Scientist: How does a small protein hold on to a surface of β-strands crowded with glutamates and threonines, where charged and polar groups must give up water to meet a partner? The target is a probable lipoprotein from Tenacibaculum, possibly just one domain of it.

Target sequence: MKLLKSFILFVAFATLASCGGDDDAPVFELTTENFAGTYAVTKLRGTNKTSTTASGQTVDISTESYEGDTFQVDLVLSANGSFTYSGEYREVAVTKLNNGSAPVQETSIETENSSGTYTLDSLNRRVTFTDTNIGVINGIFEITSFSANTLVLSKEAEATDNQITTTEEITITFERQ

Starting minibinder, 63 residues: MSKRQLFRRLLSEGIPVVKVYEDGDKYIIYVFKNNKLYQITVDASDDDETIFEKVKEYVKKLP

This is the structural model for those sequences.
């Protein structure tokens, strides 16, 4: 019997040369512990569009863009999964209605008084808010930036009800306190 | 309650609201129903639930 004719030993090199250099520099990680804290709003902008479908055609009803300034608004994220969003800011909005009117600019003081719960999805860089008052901090936001100093939340949402389609885009920038 | 909160709440309850303005002590609310744009005016000094119910009642009565 020929027992040892074809034993070929392959030695596999496991190279550990990945993740060299500055790629190992510490980043303020998106964890529940790091995410919790008090944040002040520093920038807020958004758009709202409403449209309807009539006879198979989509017709724009209104378009609005807005931007905040003069913020006195805090987002408090508790480690237990609760939040508050409260304060006031000045807002400038431009609205165009599809009724023959010219665009209208308005300035207002917006007041926030919201609370509820949040769920962080660190892997997908998302946070879901459930606001008892269904305010601006409600639903699924993308975490588009997160560092020791800064949080940026973005939402793009579309909903259709009673043949009215509403599209909302909002971006909110926070600074950690 | 802010005009933004009123807008979002009306949407969440199925009201076909397209814009809320704040004008002094009033909210001016535009709703779109049956290919027409309607204007509703409510007193902003009313409590939030009263404002919501007034808008809801008005919209039900629209043609």
């Amino acid at each position: 019997m020929k027992l040892l004719k074809s034993f070929i030993l392959f030695v596999a090199f496991a190279t550990l040369a990945s993740c060299g250099g500055d790629d190992d520099a510490p980043v303020f990680e998106l964890t529940t512990e790091n995410f919790a804290g008090t944040y002040a709003v520093t920038k807020l902008r958004g758009t709202n569009k409403t449209s309807t479908t009539a006879s198979g055609q989509t017709v724009d009803i209104s378009t609005e863009s807005y931007e905040g300034d003069t913020f006195q608004v805090d987002l408090v994220l508790s480690a237990n999964g609760s939040f508050t969003y409260s304060g006031e800011y000045r807002e400038v909005a431009v609205t165009k209605l599809n009724n023959g009117s010219a665009p209208v600019q308005e300035t207002s003081i917006e007041t926030e008084n919201s609370s509820g719960t949040y769920t962080l999805d660190s892997l997908n860089r998302r946070v879901t808010f459930t606001d008892t008052n269904i305010g601006v901090i409600n639903g699924i936001f993308e975490i588009t930036s997160f560092s020791a100093n800064t949080l940026v939340l973005s939402k793009e949402a579309e909903a259709t009800d009673n043949q009215i389609t509403t599209t909302e885009e909002i971006t909110i920038t926070f600074e950690r306190q | 309650m802010s005009k933004r909160q009123l807008f979002r709440r009306l949407l969440s309850e199925g009201i076909p609201v397209v814009k809320v303005y704040e004008d002094g002590d009033k909210y001016i609310i535009y709703v779109f129903k049956n290919n027409k744009l309607y204007q509703i005016t409510v007193d902003a000094s009313d409590d939030d639930e009263t404002i919501f119910e007034k808008v809801k009642e008005y919209v039900k009565k629209l043609p």

Colleague: All the structures and outcomes here come from computation, and none is a laboratory measurement. The starting binder lays its first helix and a small sheet against the target. Each step edits the parent, meaning the best design so far.

Scientist: How is predicted binding affected by K3→L with V18→T?

Colleague: Negatively, by a wide margin. In the parent, helix residue K3 forms salt bridges with the target's E91 and E106, while V18, on the first strand, rests against target T50 and I61. The variant has no reliable placement. Either losing the charge or making a nonpolar contact polar could be responsible.

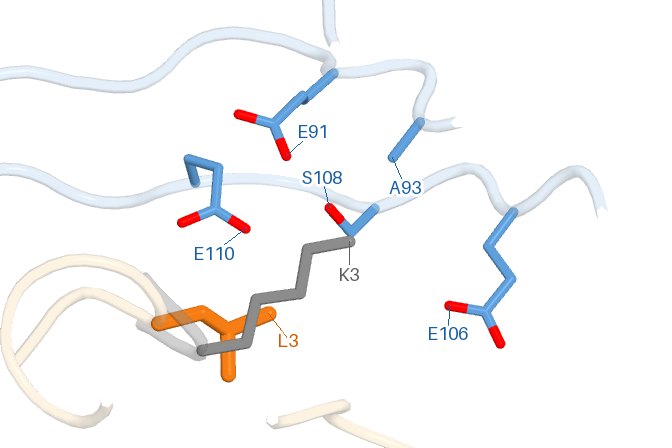
K3→L near target E91, E106 and E110, with the old side chain gray, the new one orange and target residues blue. These views use one predicted model apiece and draw its polar contacts as dashes; the discussion ignores those that don't recur across predictions.

Scientist: Is the variant with S2→Y and R4→Y predicted to bind more tightly than the parent?

Colleague: No, far less tightly. Binder S2, just before the helix, hydrogen-bonds to target E110, and R4 pairs with target E64 and E91 while lying against Y66. Tyrosines add bulk and cannot supply arginine's charge. No convincing complex emerges, so their separate effects are unknown.

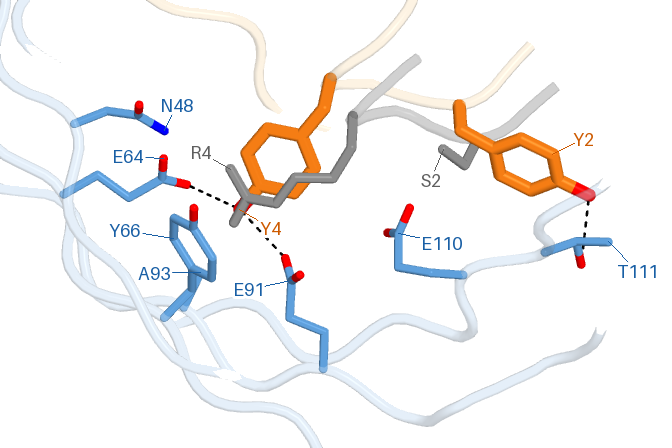
S2→Y and R4→Y near target E64, Y66, E91 and E110.

Scientist: Is Y30→K expected to be worse at binding?

Colleague: Yes, worse. On the binder's second strand, Y30 leans on target L97, whereas lysine finds no lasting partner. Binder F7 gains target T166, but V18 loses T50 and its backbone hydrogen bond to S62. A charged side chain is probably a poor neighbour for that leucine.

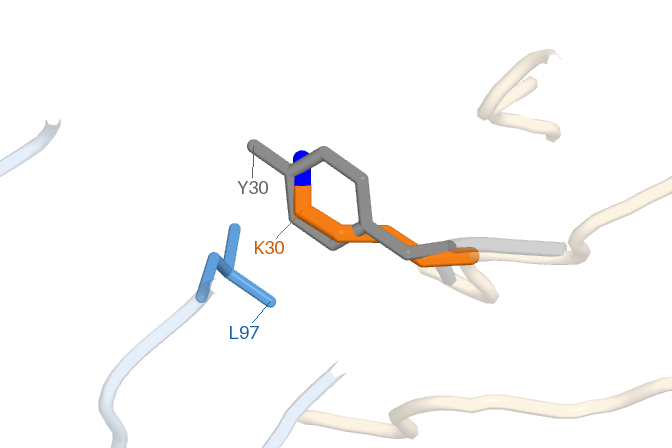
Y30→K beside target L97.

Scientist: Do R4→Y and F32→L leave modelled binding intact?

Colleague: No, they impair it severely, and the binder's position becomes uncertain. Besides removing R4's salt bridges, this shrinks a second-strand residue that covers target T52, I61 and I164. Leucine might fill that patch less well, but I can't separate it from the tyrosine.

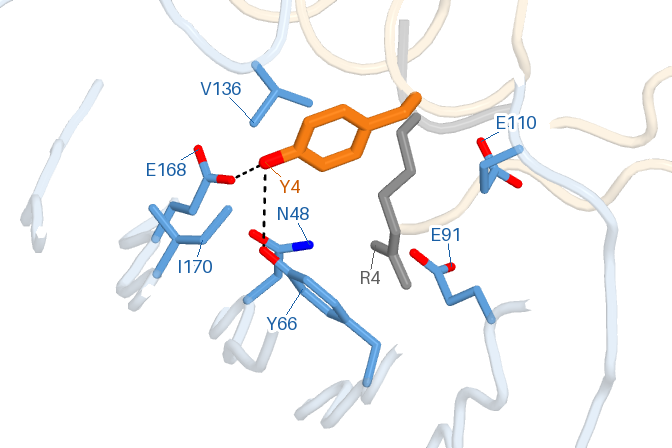
R4→Y near target Y66, E91 and E110.

Scientist: What do R4→Y and G14→N do to predicted binding?

Colleague: They weaken it greatly. Binder G14 sits in the loop after the helix, its backbone hydrogen-bonded to target N162. The variant has no dependable pose to inspect. Every variant with Y4 has fared this way, so suspicion falls there.

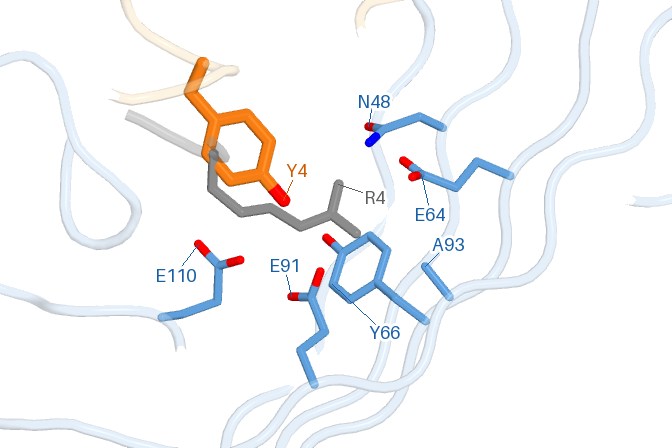
R4→Y near target E64, Y66 and E91.

Scientist: Should we expect tighter binding from K3→L with R4→A?

Colleague: No, much looser, with no settled docking. Neither replacement can form salt bridges, so the helix loses its links to target E64, E91 and E106. Alanine is small, which suggests that added bulk isn't the only way to upset this region.

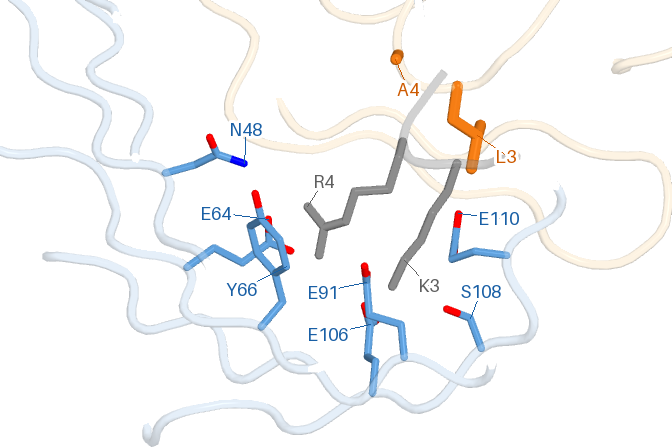
K3→L and R4→A near target E64, E91 and E106.

Scientist: Is R4→Q alone a worse binder in the prediction?

Colleague: Yes, far worse, and again it can't be placed with confidence. Glutamine can donate hydrogen bonds, but it is neutral and shorter than arginine. I infer that this parent depends on R4 reaching target E64 and E91.

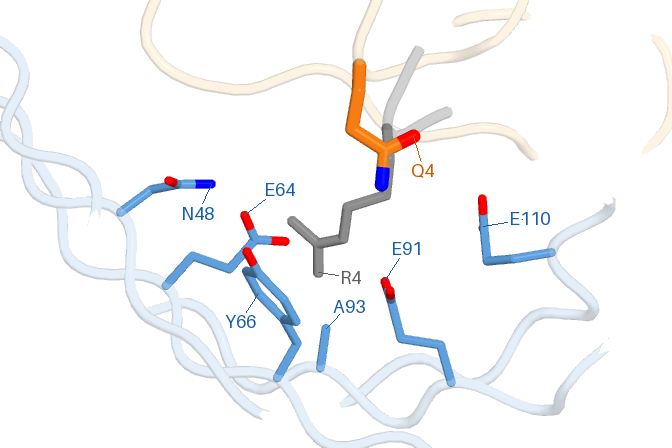
R4→Q near target N48, E64, Y66 and E91.

Scientist: Does computed binding survive Q5→A with P16→K?

Colleague: It suffers. Helix residue Q5 only grazes target T111, E112 and N113, and alanine makes no lasting contact. In the binder's loop, K16 trades proline's faint touch on target I164 for a salt bridge with D161. However, the backbone bonds from binder G14 and V18 disappear, as does F32's contact with target T52. The new ion pair may not repay those losses.

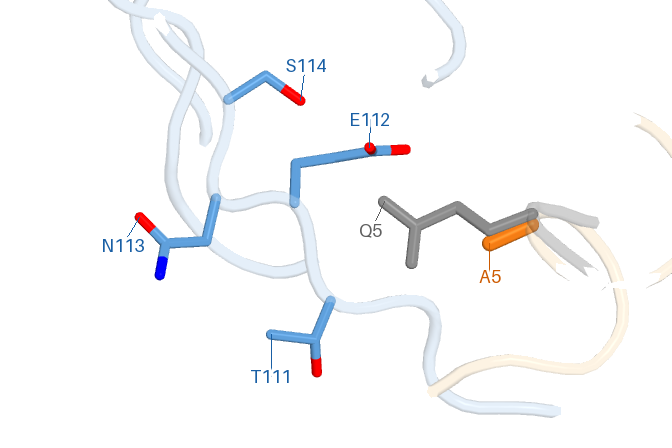
Q5→A near target T111, E112 and N113.

Scientist: How does K19→N affect predicted binding?

Colleague: Negatively. From the binder's first strand, K19 forms salt bridges with target E64 and E106 and hydrogen-bonds to T95. Asparagine keeps only the T95 bond. The binder shifts, gaining contacts through F7, L11 and P16 but losing backbone bonds at G14 and V18. Lysine's reach and charge seem to hold this strand in place.

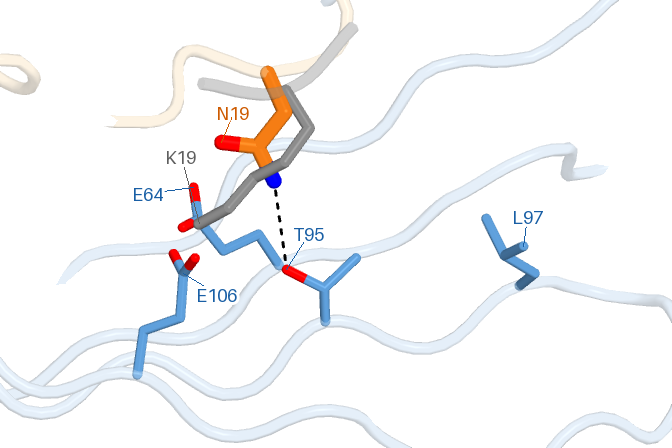
K19→N near target E64, T95 and E106.

Scientist: Are Y21→F and E49→R together predicted to bind more tightly?

Colleague: Yes, more tightly, and this becomes the parent. On the first strand, Y21 touches target V104 and E106; F21 keeps those and adds T95 and L97, though V18's backbone bond to target S62 goes. Dropping the hydroxyl may let the ring settle against nonpolar groups. Position 49, in the binder's second helix, has no steady contact either way, but a positive charge could suit an acidic target. Neither edit can take sole credit.

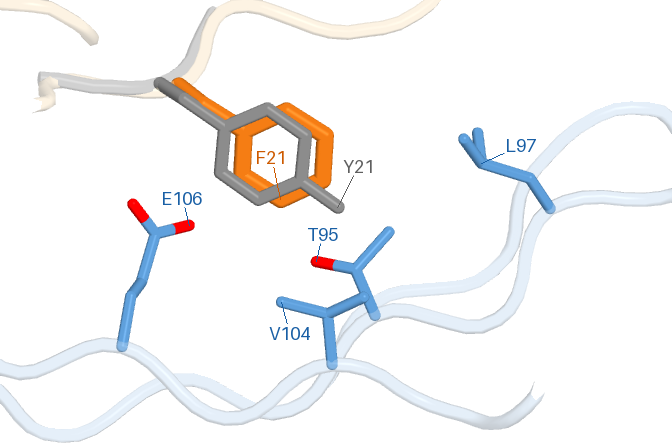
Y21→F near target T95, L97, V104 and E106.

Scientist: Is G14→N by itself expected to bind worse than this parent?

Colleague: No, they're comparable, so the parent stays. N14 keeps the hydrogen bond to target N162, which uses the binder's backbone and needs no particular side chain. That strengthens the suspicion about Y4 in the earlier pairing.

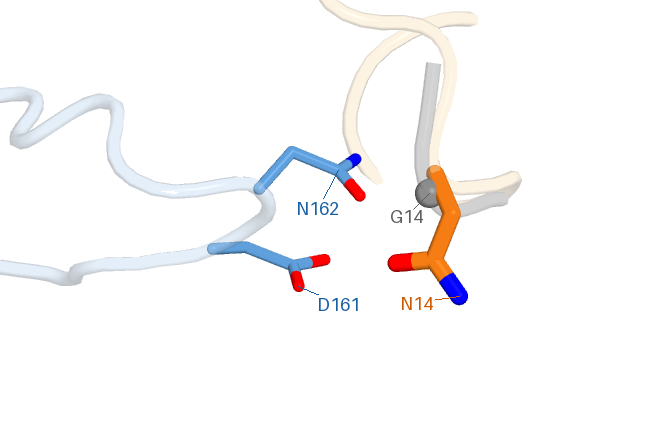
G14→N near target D161 and N162.

Scientist: Is predicted binding preserved with K3→N and K19→T?

Colleague: No, it is badly impaired, and no trustworthy pose remains. Both binder lysines pair with target E106, while K3 also reaches E91 and K19 reaches E64. Short, neutral replacements probably leave that acidic cluster without enough countercharge.

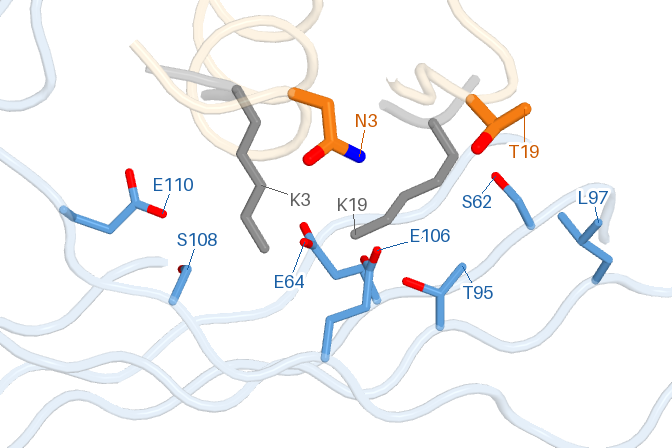
K3→N and K19→T near target E64, T95 and E106.

Scientist: How does modelled binding respond to L11→M with V18→I?

Colleague: It weakens. Helix residue 11 just brushes target D161 and T166, whether leucine or methionine. Binder I18 keeps target I61 but exchanges T50 for I164. Both edits are conservative, and the contacts don't clearly explain the decline.

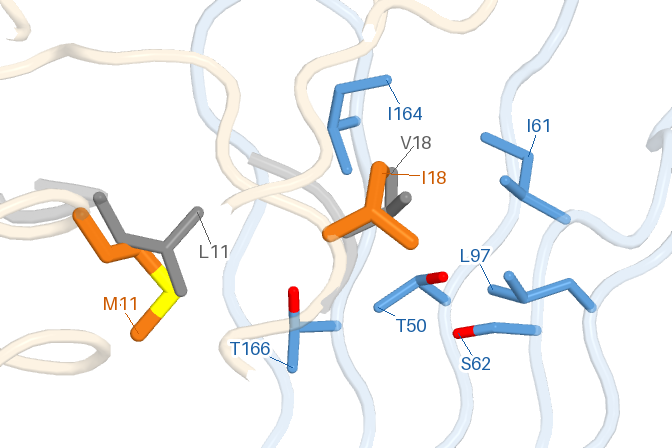
L11→M and V18→I near target T50, I61, I164 and T166.

Scientist: Would K3→G with L37→I give tighter predicted binding?

Colleague: No, far weaker, with no credible docking. Glycine removes K3's salt bridges and may loosen the helix. L37, on the binder's third strand, rests on target N99, and isoleucine changes its shape. Each variant lacking K3 has fared very poorly, though always with another edit alongside.

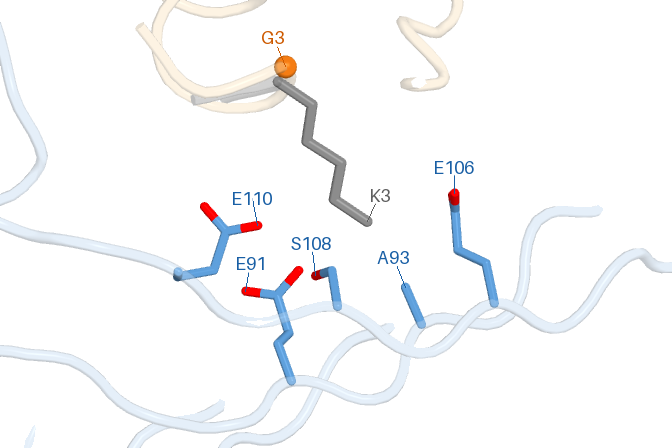
K3→G near target E91, E106 and E110.

Scientist: Is the variant with F7→K and Y30→M computed to be a poorer binder?

Colleague: Yes, poorer. Helix residue F7 has no steady contact in the parent, and K7 gains a hydrogen bond to target T50. But M30 hardly reaches target L97, and binder F21 loses it too. Binder L11 and P16 pick up target I164, while R8 leaves V136. As with Y30→K, losing cover over L97 is a plausible cost.

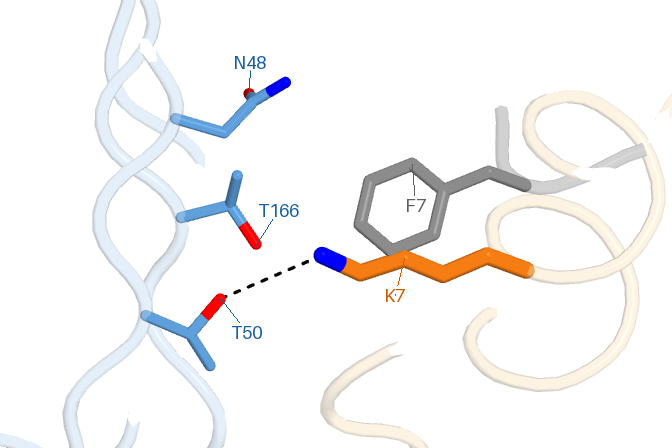
F7→K near target N48, T50 and T166.

Scientist: Do R8→Y and R9→A leave predicted binding unharmed?

Colleague: No, they impair it. Helix residue R8 lies against target G135 and V136 and forms a salt bridge with E168. Tyrosine makes only a hydrogen bond to E168, so its rigid ring may fit poorly here. Binder position 9 has no regular partner before or after.

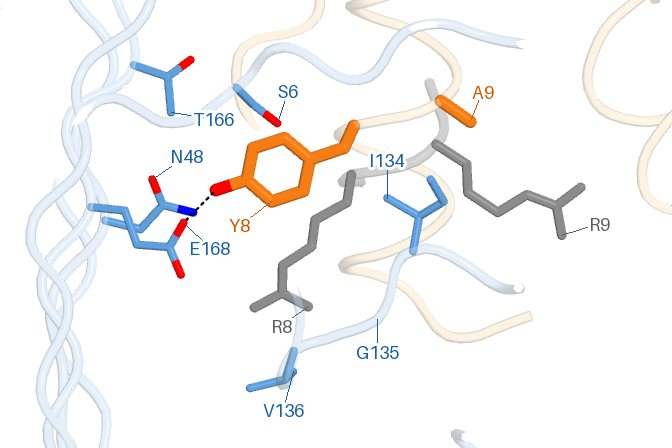
R8→Y and R9→A near target G135, V136 and E168.

Scientist: What is the predicted effect of R4→W on binding?

Colleague: Strongly negative, and the pose is unresolved. Tryptophan offers a broad ring but cannot replace the salt bridges to target E64 and E91. A large aromatic group seems ill suited to this polar spot.

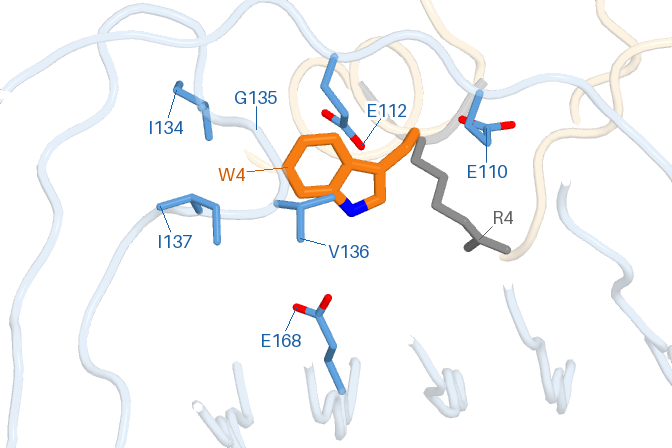
R4→W, with the variant laid onto the parent's pose, near target E110, E112, V136 and E168.

Scientist: Is R8→S predicted to bind more tightly than the parent?

Colleague: Yes, far more tightly, and it becomes the parent. Serine still touches target V136 and replaces the E168 salt bridge with a hydrogen bond. The binder shifts: F7 now meets target N48 and E168, and R9 meets I134. Binder G14 loses its bond to N162, V18 leaves I61, and K19 no longer rests on T95. I infer that a small side chain lets the helix seat better than arginine or tyrosine allows.

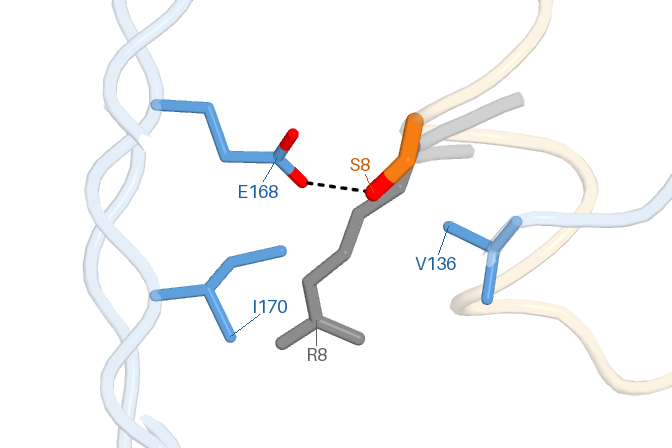
R8→S, with the old binder laid onto the new pose, near target V136, E168 and I170.

Scientist: Is R4→Q with Q5→A expected to bind worse than that parent?

Colleague: No, it's better, and both edits are kept. Binder Q4 replaces the salt bridges with hydrogen bonds to target E64 and E91, adds N48 and stays against Y66. A5 gives up target E112 and nestles against G135 and V136. Binder S2 now bonds to E112, S8 to K155, and M1 touches I134, although K3 loses E91 and F7 loses E168. Both edits appeared in weaker variants earlier, so the shifted helix may be what accommodates them. Their individual shares are unknown.

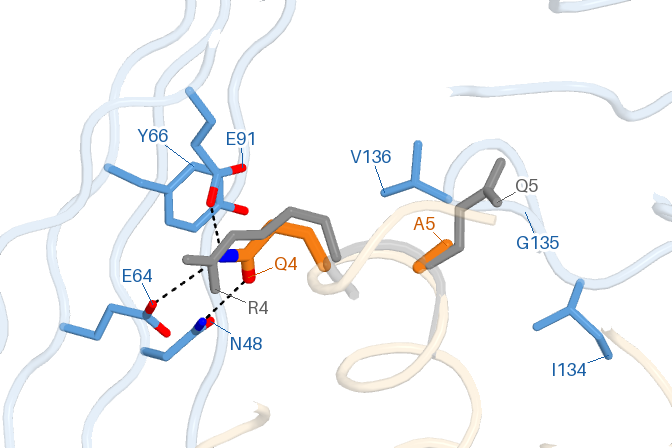
R4→Q and Q5→A near target N48, E64, E91, G135 and V136.

Scientist: Which design comes out best overall?

Colleague: That last one, carrying R4→Q, Q5→A, R8→S, Y21→F and E49→R. It is predicted to bind far better than the start, with a confidently modelled interface.

Final sequence: MSKQALFSRLLSEGIPVVKVFEDGDKYIIYVFKNNKLYQITVDASDDDRTIFEKVKEYVKKLP

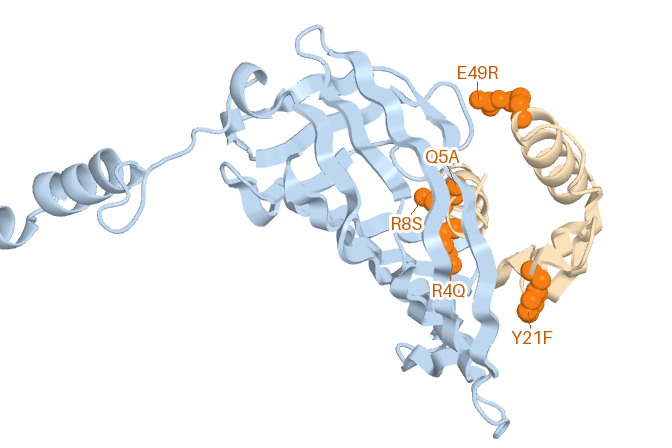
The final complex, with the target pale blue, the binder pale orange and side chains that differ from the start as orange spheres.

Scientist: So what does this target want from a binder?

Colleague: The predictions favor a closely seated first helix. Small, polar S8 reaches target K155 and E168, A5 fits against G135 and V136, and Q4 hydrogen-bonds to N48, E64 and E91. Around them, binder F7 meets N48 and T166, L11 lies along A157 to A159, and R9 pairs with D131.

They also favor positive charge facing the glutamates, with binder K19 at E64 and E106 and K3 now at E110. The binder's sheet supplies nonpolar contacts, with V18 on T50, F21 against E106 and F32 over T50, I61 and I164. Tyrosine is also preferred at 30 over the replacements tried.

They disfavor aromatic rings at binder position 4, bulk at 8, and short neutral substitutes for K3 or K19. Removing the charge at 4 is favored only in the company of S8 and A5.